Engineer: The target is the ArdC-like ssDNA-binding domain-containing protein from Parabacteroides, possibly just one domain of it: MKTKSNKQIDIRRAALIELSIKARAYREEQLNNANTEQQLLYWSAIRINDIIAEWYRKESGATVFKTFAQWKTDGFNIKKGSKAFILWSRKRTATKGEETTSDNTGASENKGISYEFFPISYLFSDLQVEKTQEGGNHAN

The starting design is an 84-residue minibinder: SNEGAAELILAVAADPGMTKVFKDGVSKAKISDEDKAVALAEHKKIKDKKSEKEFKSVLFKRGVVLNLFKAVVVEAVKADPEDQ

Modelled complex:
């Protein structure tokens, strides 16, 4: 069942999927054009996130991308109105919580089916942050 | 030298879960049909450290390491379910 919040996640996930398709095509083109062992090793090891992040750097002029929590830990606030950049997070396992067990009378019921997925990570660039101001003494 | 490329070809060739990836890579590599047959024959012999060393030695002797690596890497990247 989808809520309004889940619809926004689906739209962002679909956009990231499209970027990922383009990034995979770009990496394959680079592998096909590679002429040296060094080029082949580089492009075989690069991840989709690395390619998309580089495209974000080129588009925005930013150099650093961190989560909201990471920026806060580093002493920065996110500027009001900043739009997040999205990347894949590490793979996770989730469990579907629903069972079709209405006719089930046994004591040992299945608790659900686990599956793997890649969540979306929300990042902000170094151009979207400002240093948290420390409180100061105003003795003067 | 192409020793790093040869090690990665071997890593794919020696993994039973990547047999299709290796064979598809050989099929698509820009090497002669004779060299493809040699690569497939040596692949079947891989069982231990000695046969692994022989596999790499044959690829170096045939001069096919770079072209085979390129094709195998393209197939391996396509097949990787962890690729994000």
């Amino acid at each position: 069942m989808k809520t309004k919040s889940n619809k926004q996640i689906d739209i962002r996930r679909a956009a990231l999927i499209e970027l990922s398709i383009k990034a995979r095509a770009y990496r394959e083109e680079q592998l096909n054009n590679a002429n040296t062992e060094q080029q082949l090793l580089y492009w075989s090891a690069i991840r989709i996130n690395d390619i998309i992040a580089e495209w974000y750097r080129k588009e925005s002029g930013a150099t650093v991308f961190k989560t909201f929590a990471q920026w806060k830990t580093d002493g920065f606030n996110i500027k009001k109105g900043s739009k997040a950049f999205i990347l894949w997070s590490r793979k996770r396992t989730a469990t579907k919580g629903e069972e079709t067990t209405s006719d089930n009378t046994g004591a040992s019921e299945n608790k659900g089916i686990s599956y793997e997925f890649f969540p979306i990570s929300y990042l902000f660039s170094d151009l979207q942050v400002e240093k948290t101001q420390e409180g100061g003494n105003h003795a003067n | 030298s192409n020793e790093g490329a040869a090690e990665l070809i071997l890593a794919v060739a020696a993994d039973p879960g990547m047999t299709k990836v290796f064979k598809d890579g050989v099929s698509k590599a820009k090497i002669s049909d004779e060299d493809k047959a040699v690569a497939l024959a040596e692949h079947k012999k891989i069982k231990d450290k000695k046969s692994e060393k022989e596999f790499k030695s044959v690829l170096f002797k045939r001069g096919v390491v770079l072209n085979l690596f390129k094709a195998v890497v393209v197939e391996a990247v396509k097949a990787d379910p962890e690729d994000q």

How does it sit?

Analyst: All the structures and shifts in binding here come from computation, with nothing measured. The binder's helix 5, from Leu66 to Lys78, lies across the target's Leu31, Leu40 and Leu41 and their polar neighbours. The start of binder helix 1 meets target Glu37, while the tail, Glu82 to Gln84, reaches target Arg24, Arg27, Ile48, Trp88, Lys91 and Phe118. This design is our initial baseline.

Engineer: What does isoleucine in place of the binder's Lys78 do?

Analyst: It is expected to reduce affinity. The lysine, on helix 5, forms a salt bridge with target Glu28. The variant cannot be placed reliably, but isoleucine has no charge to offer, so losing that pairing is the likely cost.

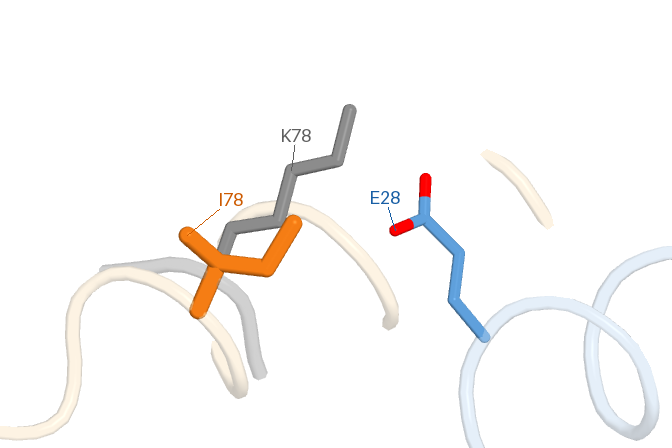
Isoleucine in place of Lys78 near target Glu28, with the old side chain gray, the new one orange and target residues blue. The close-ups each come from a single predicted structure, whose polar contacts are dashed; only those that persist from model to model count as bonds in the text.

Engineer: And tyrosine in place of Asp83, in the tail?

Analyst: That is expected to reduce affinity greatly. Asp83 forms salt bridges with target Arg24 and Arg27. No trustworthy pose emerges for tyrosine, though a bulky neutral ring seems a poor substitute for a compact acid beside arginines.

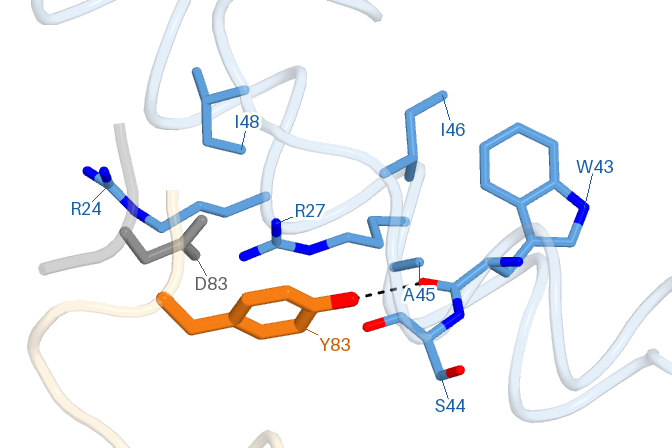
Tyrosine in place of Asp83, with target Arg24, Arg27 and Ile48.

Engineer: How about glutamate in place of Val77, on helix 5?

Analyst: A large reduction in affinity is expected. Valine rests against target Arg27 and Leu31. An acid might seem to suit the arginine, but burying charge beside leucine probably costs more. The variant's own contacts are uncertain.

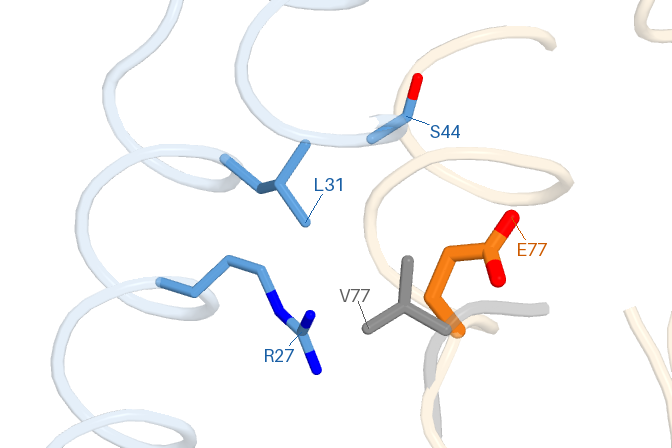
Glutamate in place of Val77, overlaid on the baseline pose, with target Arg27, Leu31 and Ser44.

Engineer: What if histidine in place of Val74 comes with tryptophan in place of Gln84?

Analyst: Together they are expected to reduce affinity sharply. Val74, on helix 5, fits against target Glu28 and Leu31. Gln84 hydrogen-bonds to target Trp88 and lies against it and Phe118. Either larger ring could disturb the fit, but there is no dependable structure, and this trial cannot separate them.

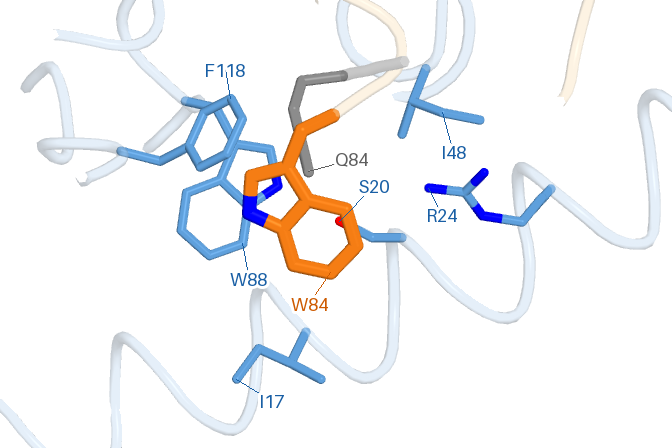
Tryptophan in place of Gln84, with target Arg24, Ile48, Trp88 and Phe118.

Engineer: At the binder's other end, arginine in place of Ser1 with asparagine in place of Ala5?

Analyst: The pair is expected to reduce affinity. Ser1 only grazes target Glu37, while Ala5 sits against it and hydrogen-bonds to it through the backbone. Asparagine might crowd that approach, but the pose is unresolved and either change could be responsible.

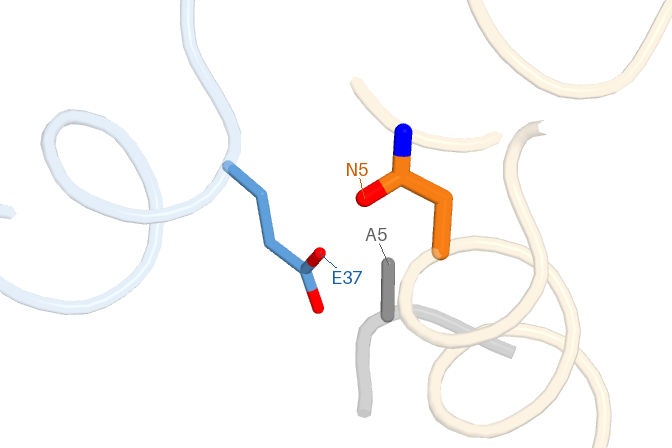
Asparagine in place of Ala5, with target Glu37.

Engineer: What comes of asparagine in place of Glu82, in the tail?

Analyst: It is expected to enhance affinity, and it enters the baseline. Glutamate makes a salt bridge with target Lys91 but also lies near target Glu116. Asparagine holds Lys91 through a hydrogen bond, so relief from like-charge repulsion plausibly outweighs the lost bridge.

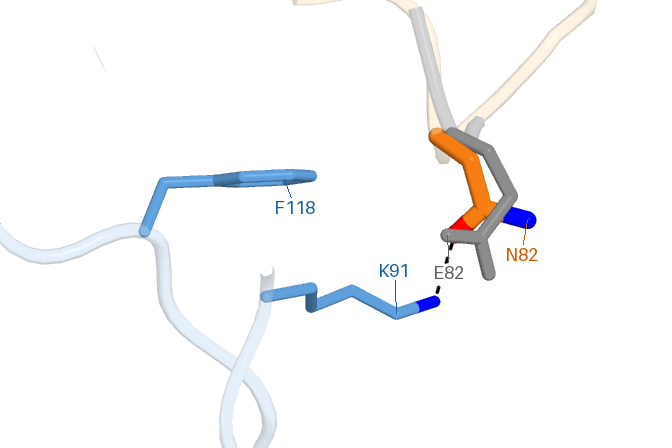
Asparagine in place of Glu82, with target Lys91 and Phe118.

Engineer: And alanine in place of Val74?

Analyst: Affinity is expected to fall steeply. The variant has no reliable pose, but alanine is presumably too small to fill the space valine occupies against target Glu28 and Leu31.

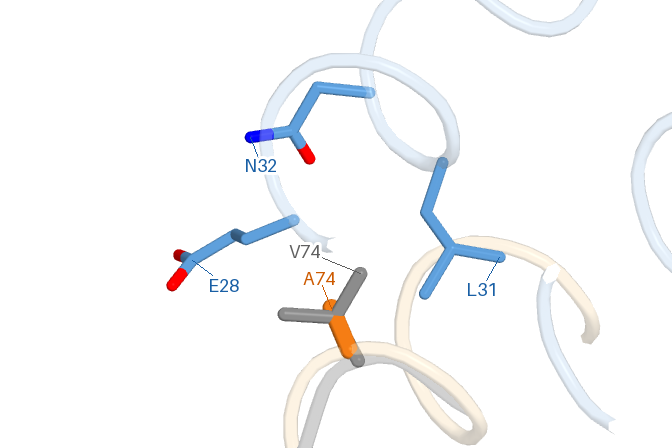
Alanine in place of Val74, overlaid on the baseline pose, with target Glu28, Leu31 and Asn32.

Engineer: On helix 2, what about glutamate in place of Lys23?

Analyst: Expected affinity is about the same, so the baseline stays. Neither side chain keeps contact with the target. Elsewhere, binder Val73 loses its packing against target Leu31, as does binder Val77 against target Arg27, without evident cost.

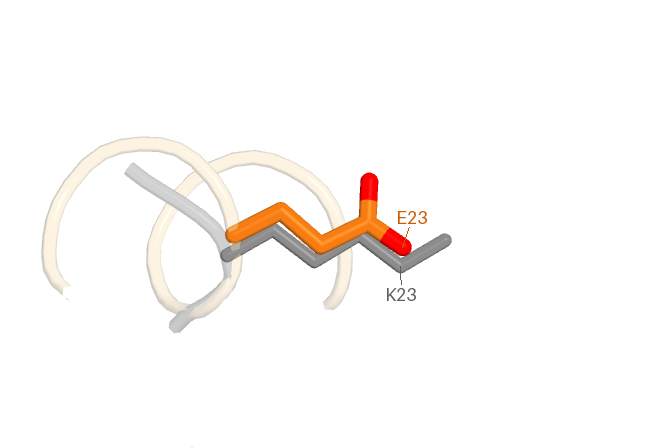
Glutamate in place of Lys23, with no target residue near enough to show.

Engineer: How does asparagine in place of Val74 fare?

Analyst: It is expected to reduce affinity severely, and its placement is uncertain. Asparagine is near valine's size but polar, an awkward partner for target Leu31. Taken with alanine, this suggests the position needs both sufficient bulk and a nonpolar surface.

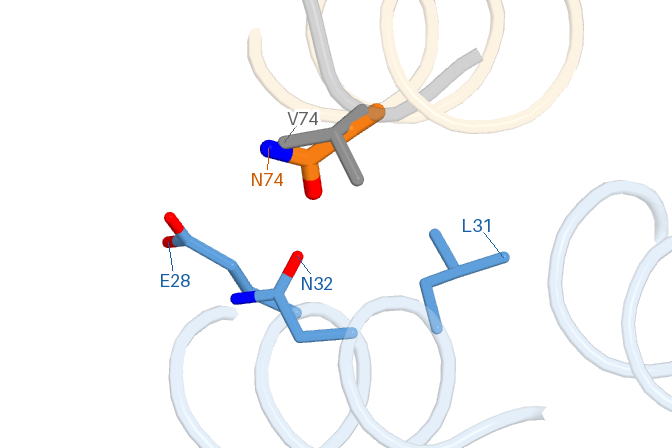
Asparagine in place of Val74, with target Glu28, Leu31 and Asn32.

Engineer: And phenylalanine in place of Lys70, on helix 5?

Analyst: This change is expected to reduce affinity greatly. Lysine hydrogen-bonds to the backbone of target Asn32 and Ala34 and leans on target Leu40. The new arrangement is unclear, but phenylalanine's ring cannot donate those bonds, which probably explains the loss.

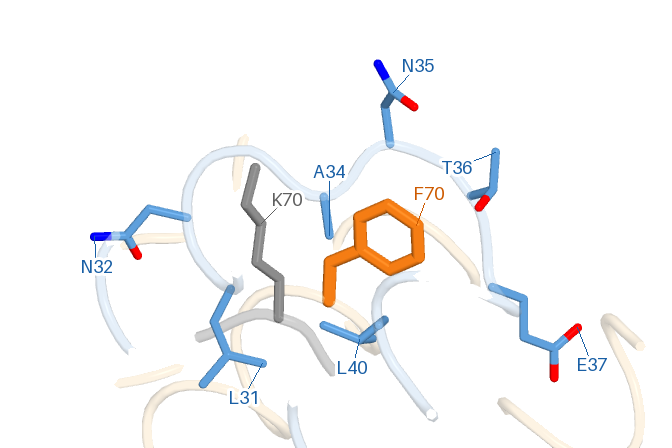
Phenylalanine in place of Lys70, with target Asn32, Ala34 and Leu40.

Engineer: Next door, alanine in place of Phe69?

Analyst: It is expected to enhance affinity greatly and is carried forward. Phenylalanine presses against target Leu40 and Leu41, whereas alanine hardly reaches Leu40. Binder Leu8 now meets target Leu40 as binder Lys70 leaves it, and binder Leu66 gains target Asn35 and Thr36. The ring may have been propping the surfaces apart, even though its contacts look favorable.

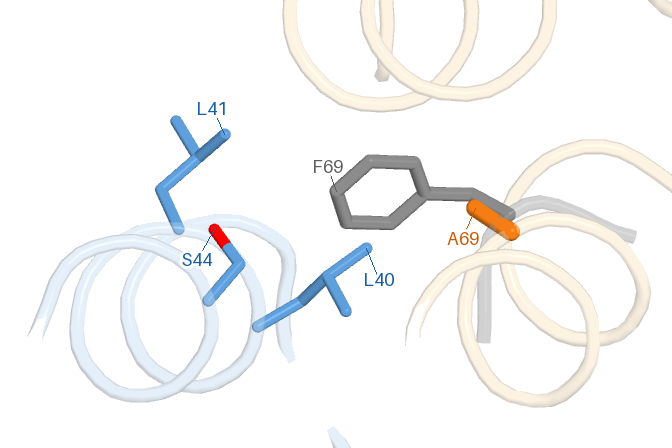
Alanine in place of Phe69, with target Leu40, Leu41 and Ser44.

Engineer: What about tyrosine in place of that Ala69?

Analyst: A steep reduction in affinity is expected. There is no credible pose to inspect, but a large ring beside target Leu40 would plausibly restore the crowding inferred for phenylalanine.

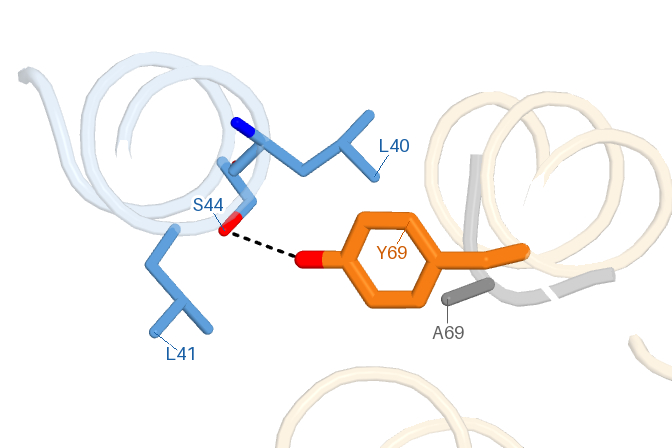
Tyrosine in place of Ala69, with target Leu40, Leu41 and Ser44.

Engineer: And methionine in place of Ala69, with glutamate in place of Asp83?

Analyst: The combination is expected to reduce affinity sharply. Methionine adds bulk near target Leu40, and glutamate keeps the charge but lengthens the side chain that pairs with target Arg24 and Arg27. Either could spoil the fit. The structure is uncertain, and neither change is isolated.

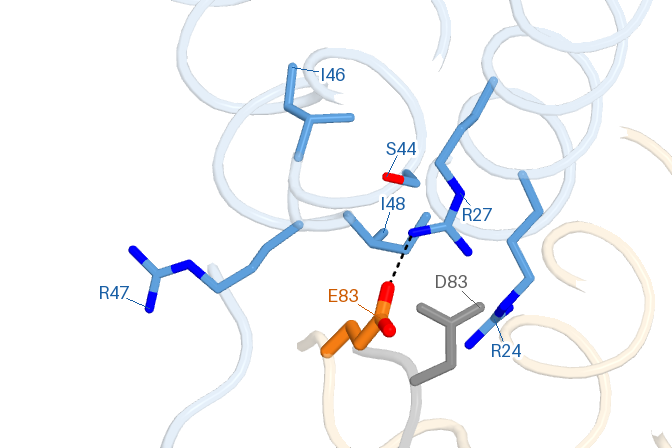
Glutamate in place of Asp83, with target Arg24, Arg27 and Ile48.

Engineer: What follows from leucine in place of Val77 plus phenylalanine in place of Gln84?

Analyst: They are expected to enhance affinity, and both join the baseline. Leucine keeps valine's contact with target Arg27. Phenylalanine gives up hydrogen bonds to target Arg24, Trp88 and Asn49, keeps the backbone bond with Ile48 and adds one to Arg47. It still lies against target Trp88 and Phe118, reasonable company for an aromatic ring. Binder Val73 loses contact with target Leu40. Better nonpolar packing may explain the gain, but the credit belongs to the pair.

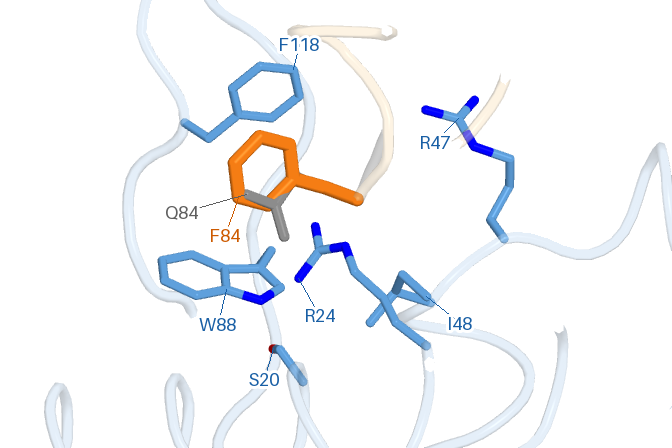
Phenylalanine in place of Gln84, with target Arg47, Ile48, Trp88 and Phe118.

Engineer: How about leucine in place of Val73 with tryptophan in place of Asn82?

Analyst: These are expected to reduce affinity greatly. On helix 5, position 73 shifts from target Leu31 and Ser44 to Leu40. Tryptophan still touches target Phe118 but lacks asparagine's hydrogen bond to Lys91. Binder Ala69, Leu77 and Pro81 gain contacts, while binder Leu8 and Leu66 lose target Leu40, and Leu66 also loses target Asn35. The rearrangement seems a poor trade, though neither change can be singled out.

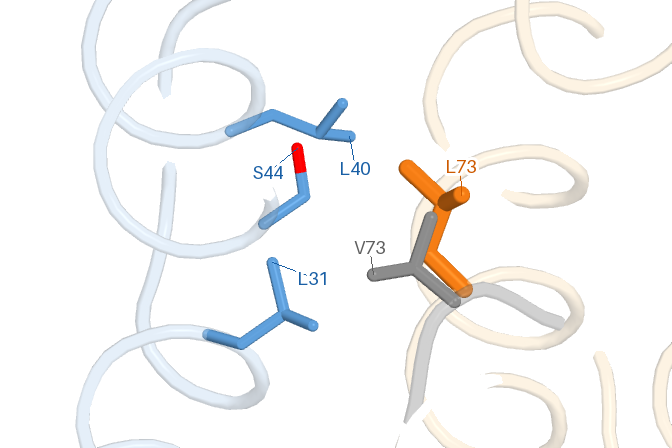
Leucine in place of Val73, with target Leu31, Leu40 and Ser44.

Engineer: On helix 1, lysine in place of Glu3?

Analyst: Affinity is expected to hold roughly steady, and Glu3 stays. Both residues hydrogen-bond to target Glu37 through the backbone, which may be why reversing the charge matters so little.

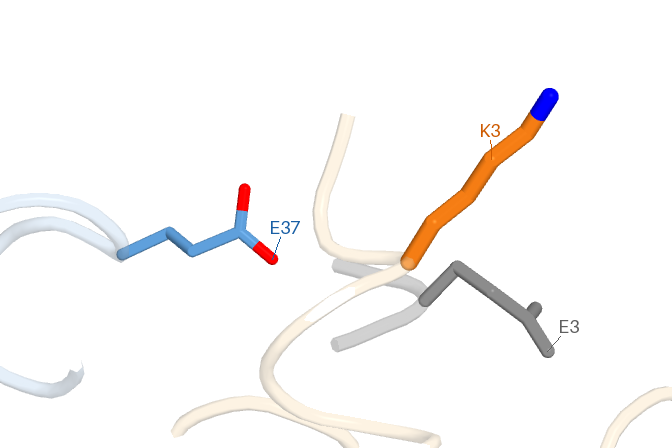
Lysine in place of Glu3, with target Glu37.

Engineer: And lysine in place of Asp24?

Analyst: No appreciable shift in affinity is expected, so it is not kept. This helix 2 position makes no lasting contact with the target with either charge.

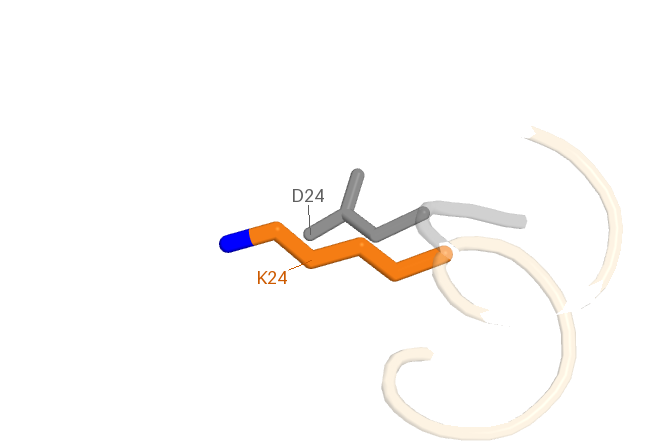
Lysine in place of Asp24, with no target residue close enough to appear.

Engineer: What about tyrosine in place of Asn2, with glutamine back in place of Phe84?

Analyst: They are expected to leave affinity much as it is, and the baseline stands. Tyrosine settles against target Glu37, which asparagine only brushes. Glutamine regains hydrogen bonds to target Arg24 and Trp88 but lacks the backbone bonds to Arg47 and Ile48, and binder Leu66 loses target Thr36. The changes may offset each other, or both may matter little.

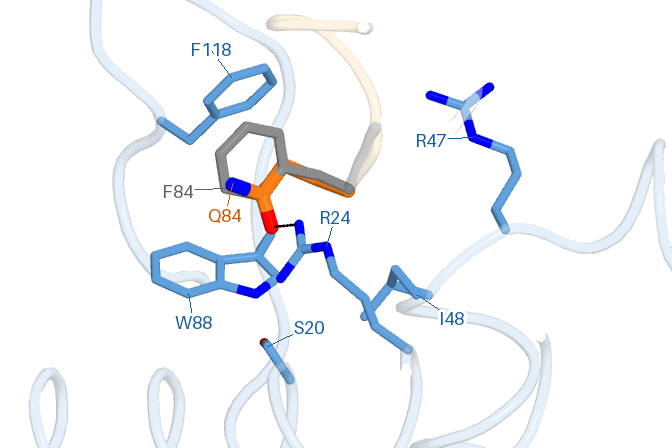
Glutamine in place of Phe84, with target Arg24, Arg47, Trp88 and Phe118.

Engineer: And methionine in place of Val73?

Analyst: Predicted affinity is essentially unchanged, so valine remains. Methionine keeps target Ser44 but loses Leu31, while binder Ala69 comes to rest on target Leu40. The position apparently has room for a longer, flexible side chain.

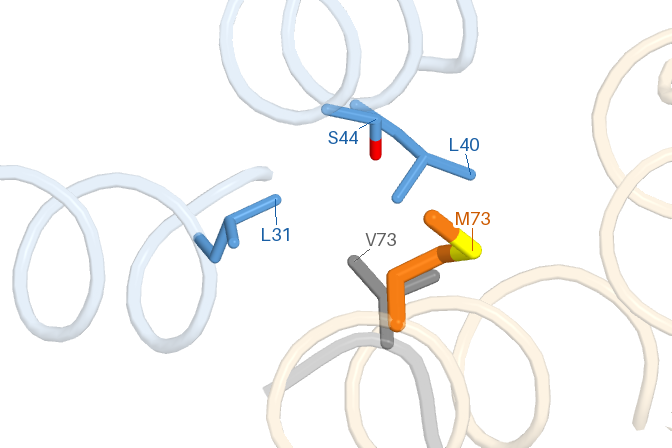
Methionine in place of Val73, with target Leu31, Leu40 and Ser44.

Engineer: Which design ranks best overall?

Analyst: The one carrying Ala69, Leu77, Asn82 and Phe84, which together are expected to enhance affinity greatly over the start, with a confidently modelled interface: SNEGAAELILAVAADPGMTKVFKDGVSKAKISDEDKAVALAEHKKIKDKKSEKEFKSVLFKRGVVLNLAKAVVVEALKADPNDF

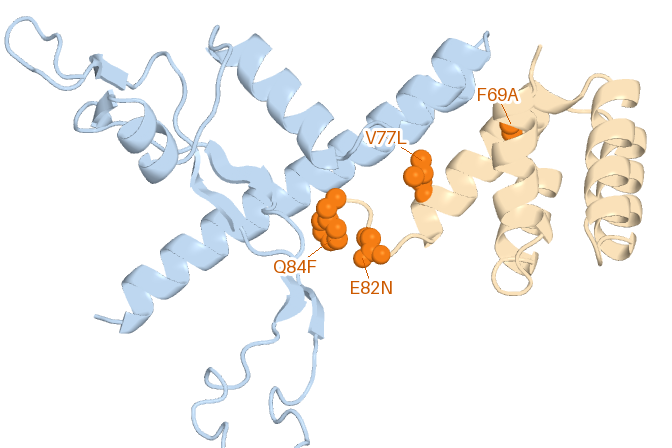
The whole final complex, with the target pale blue, the binder pale orange and side chains that differ from the start as orange spheres.

Engineer: So what does this target want from a binder?

Analyst: The predictions favor a close-fitting helix 5 with moderate nonpolar side chains: Leu66 against target Asn35, Thr36 and Leu40, Val73 and Val74 against target Leu31, and Leu77 against target Arg27. Position 69 does best small, and position 73 tolerates methionine. Lys70 supplies hydrogen bonds to the target backbone, and Lys78 pairs with target Glu28. Helix 1 adds backbone bonds to target Glu37 and sets Leu8 on target Leu40 and Leu41.

In the tail, they favor aspartate at 83 for target Arg24 and Arg27, a neutral hydrogen-bonding residue at 82 for target Lys91, and phenylalanine, or perhaps glutamine, at 84 against target Trp88 and Phe118. They argue against aromatic rings at 69, 70 or 83, a smaller or polar residue at 74, acids at 77 or 82, and removing the positive charge at 78.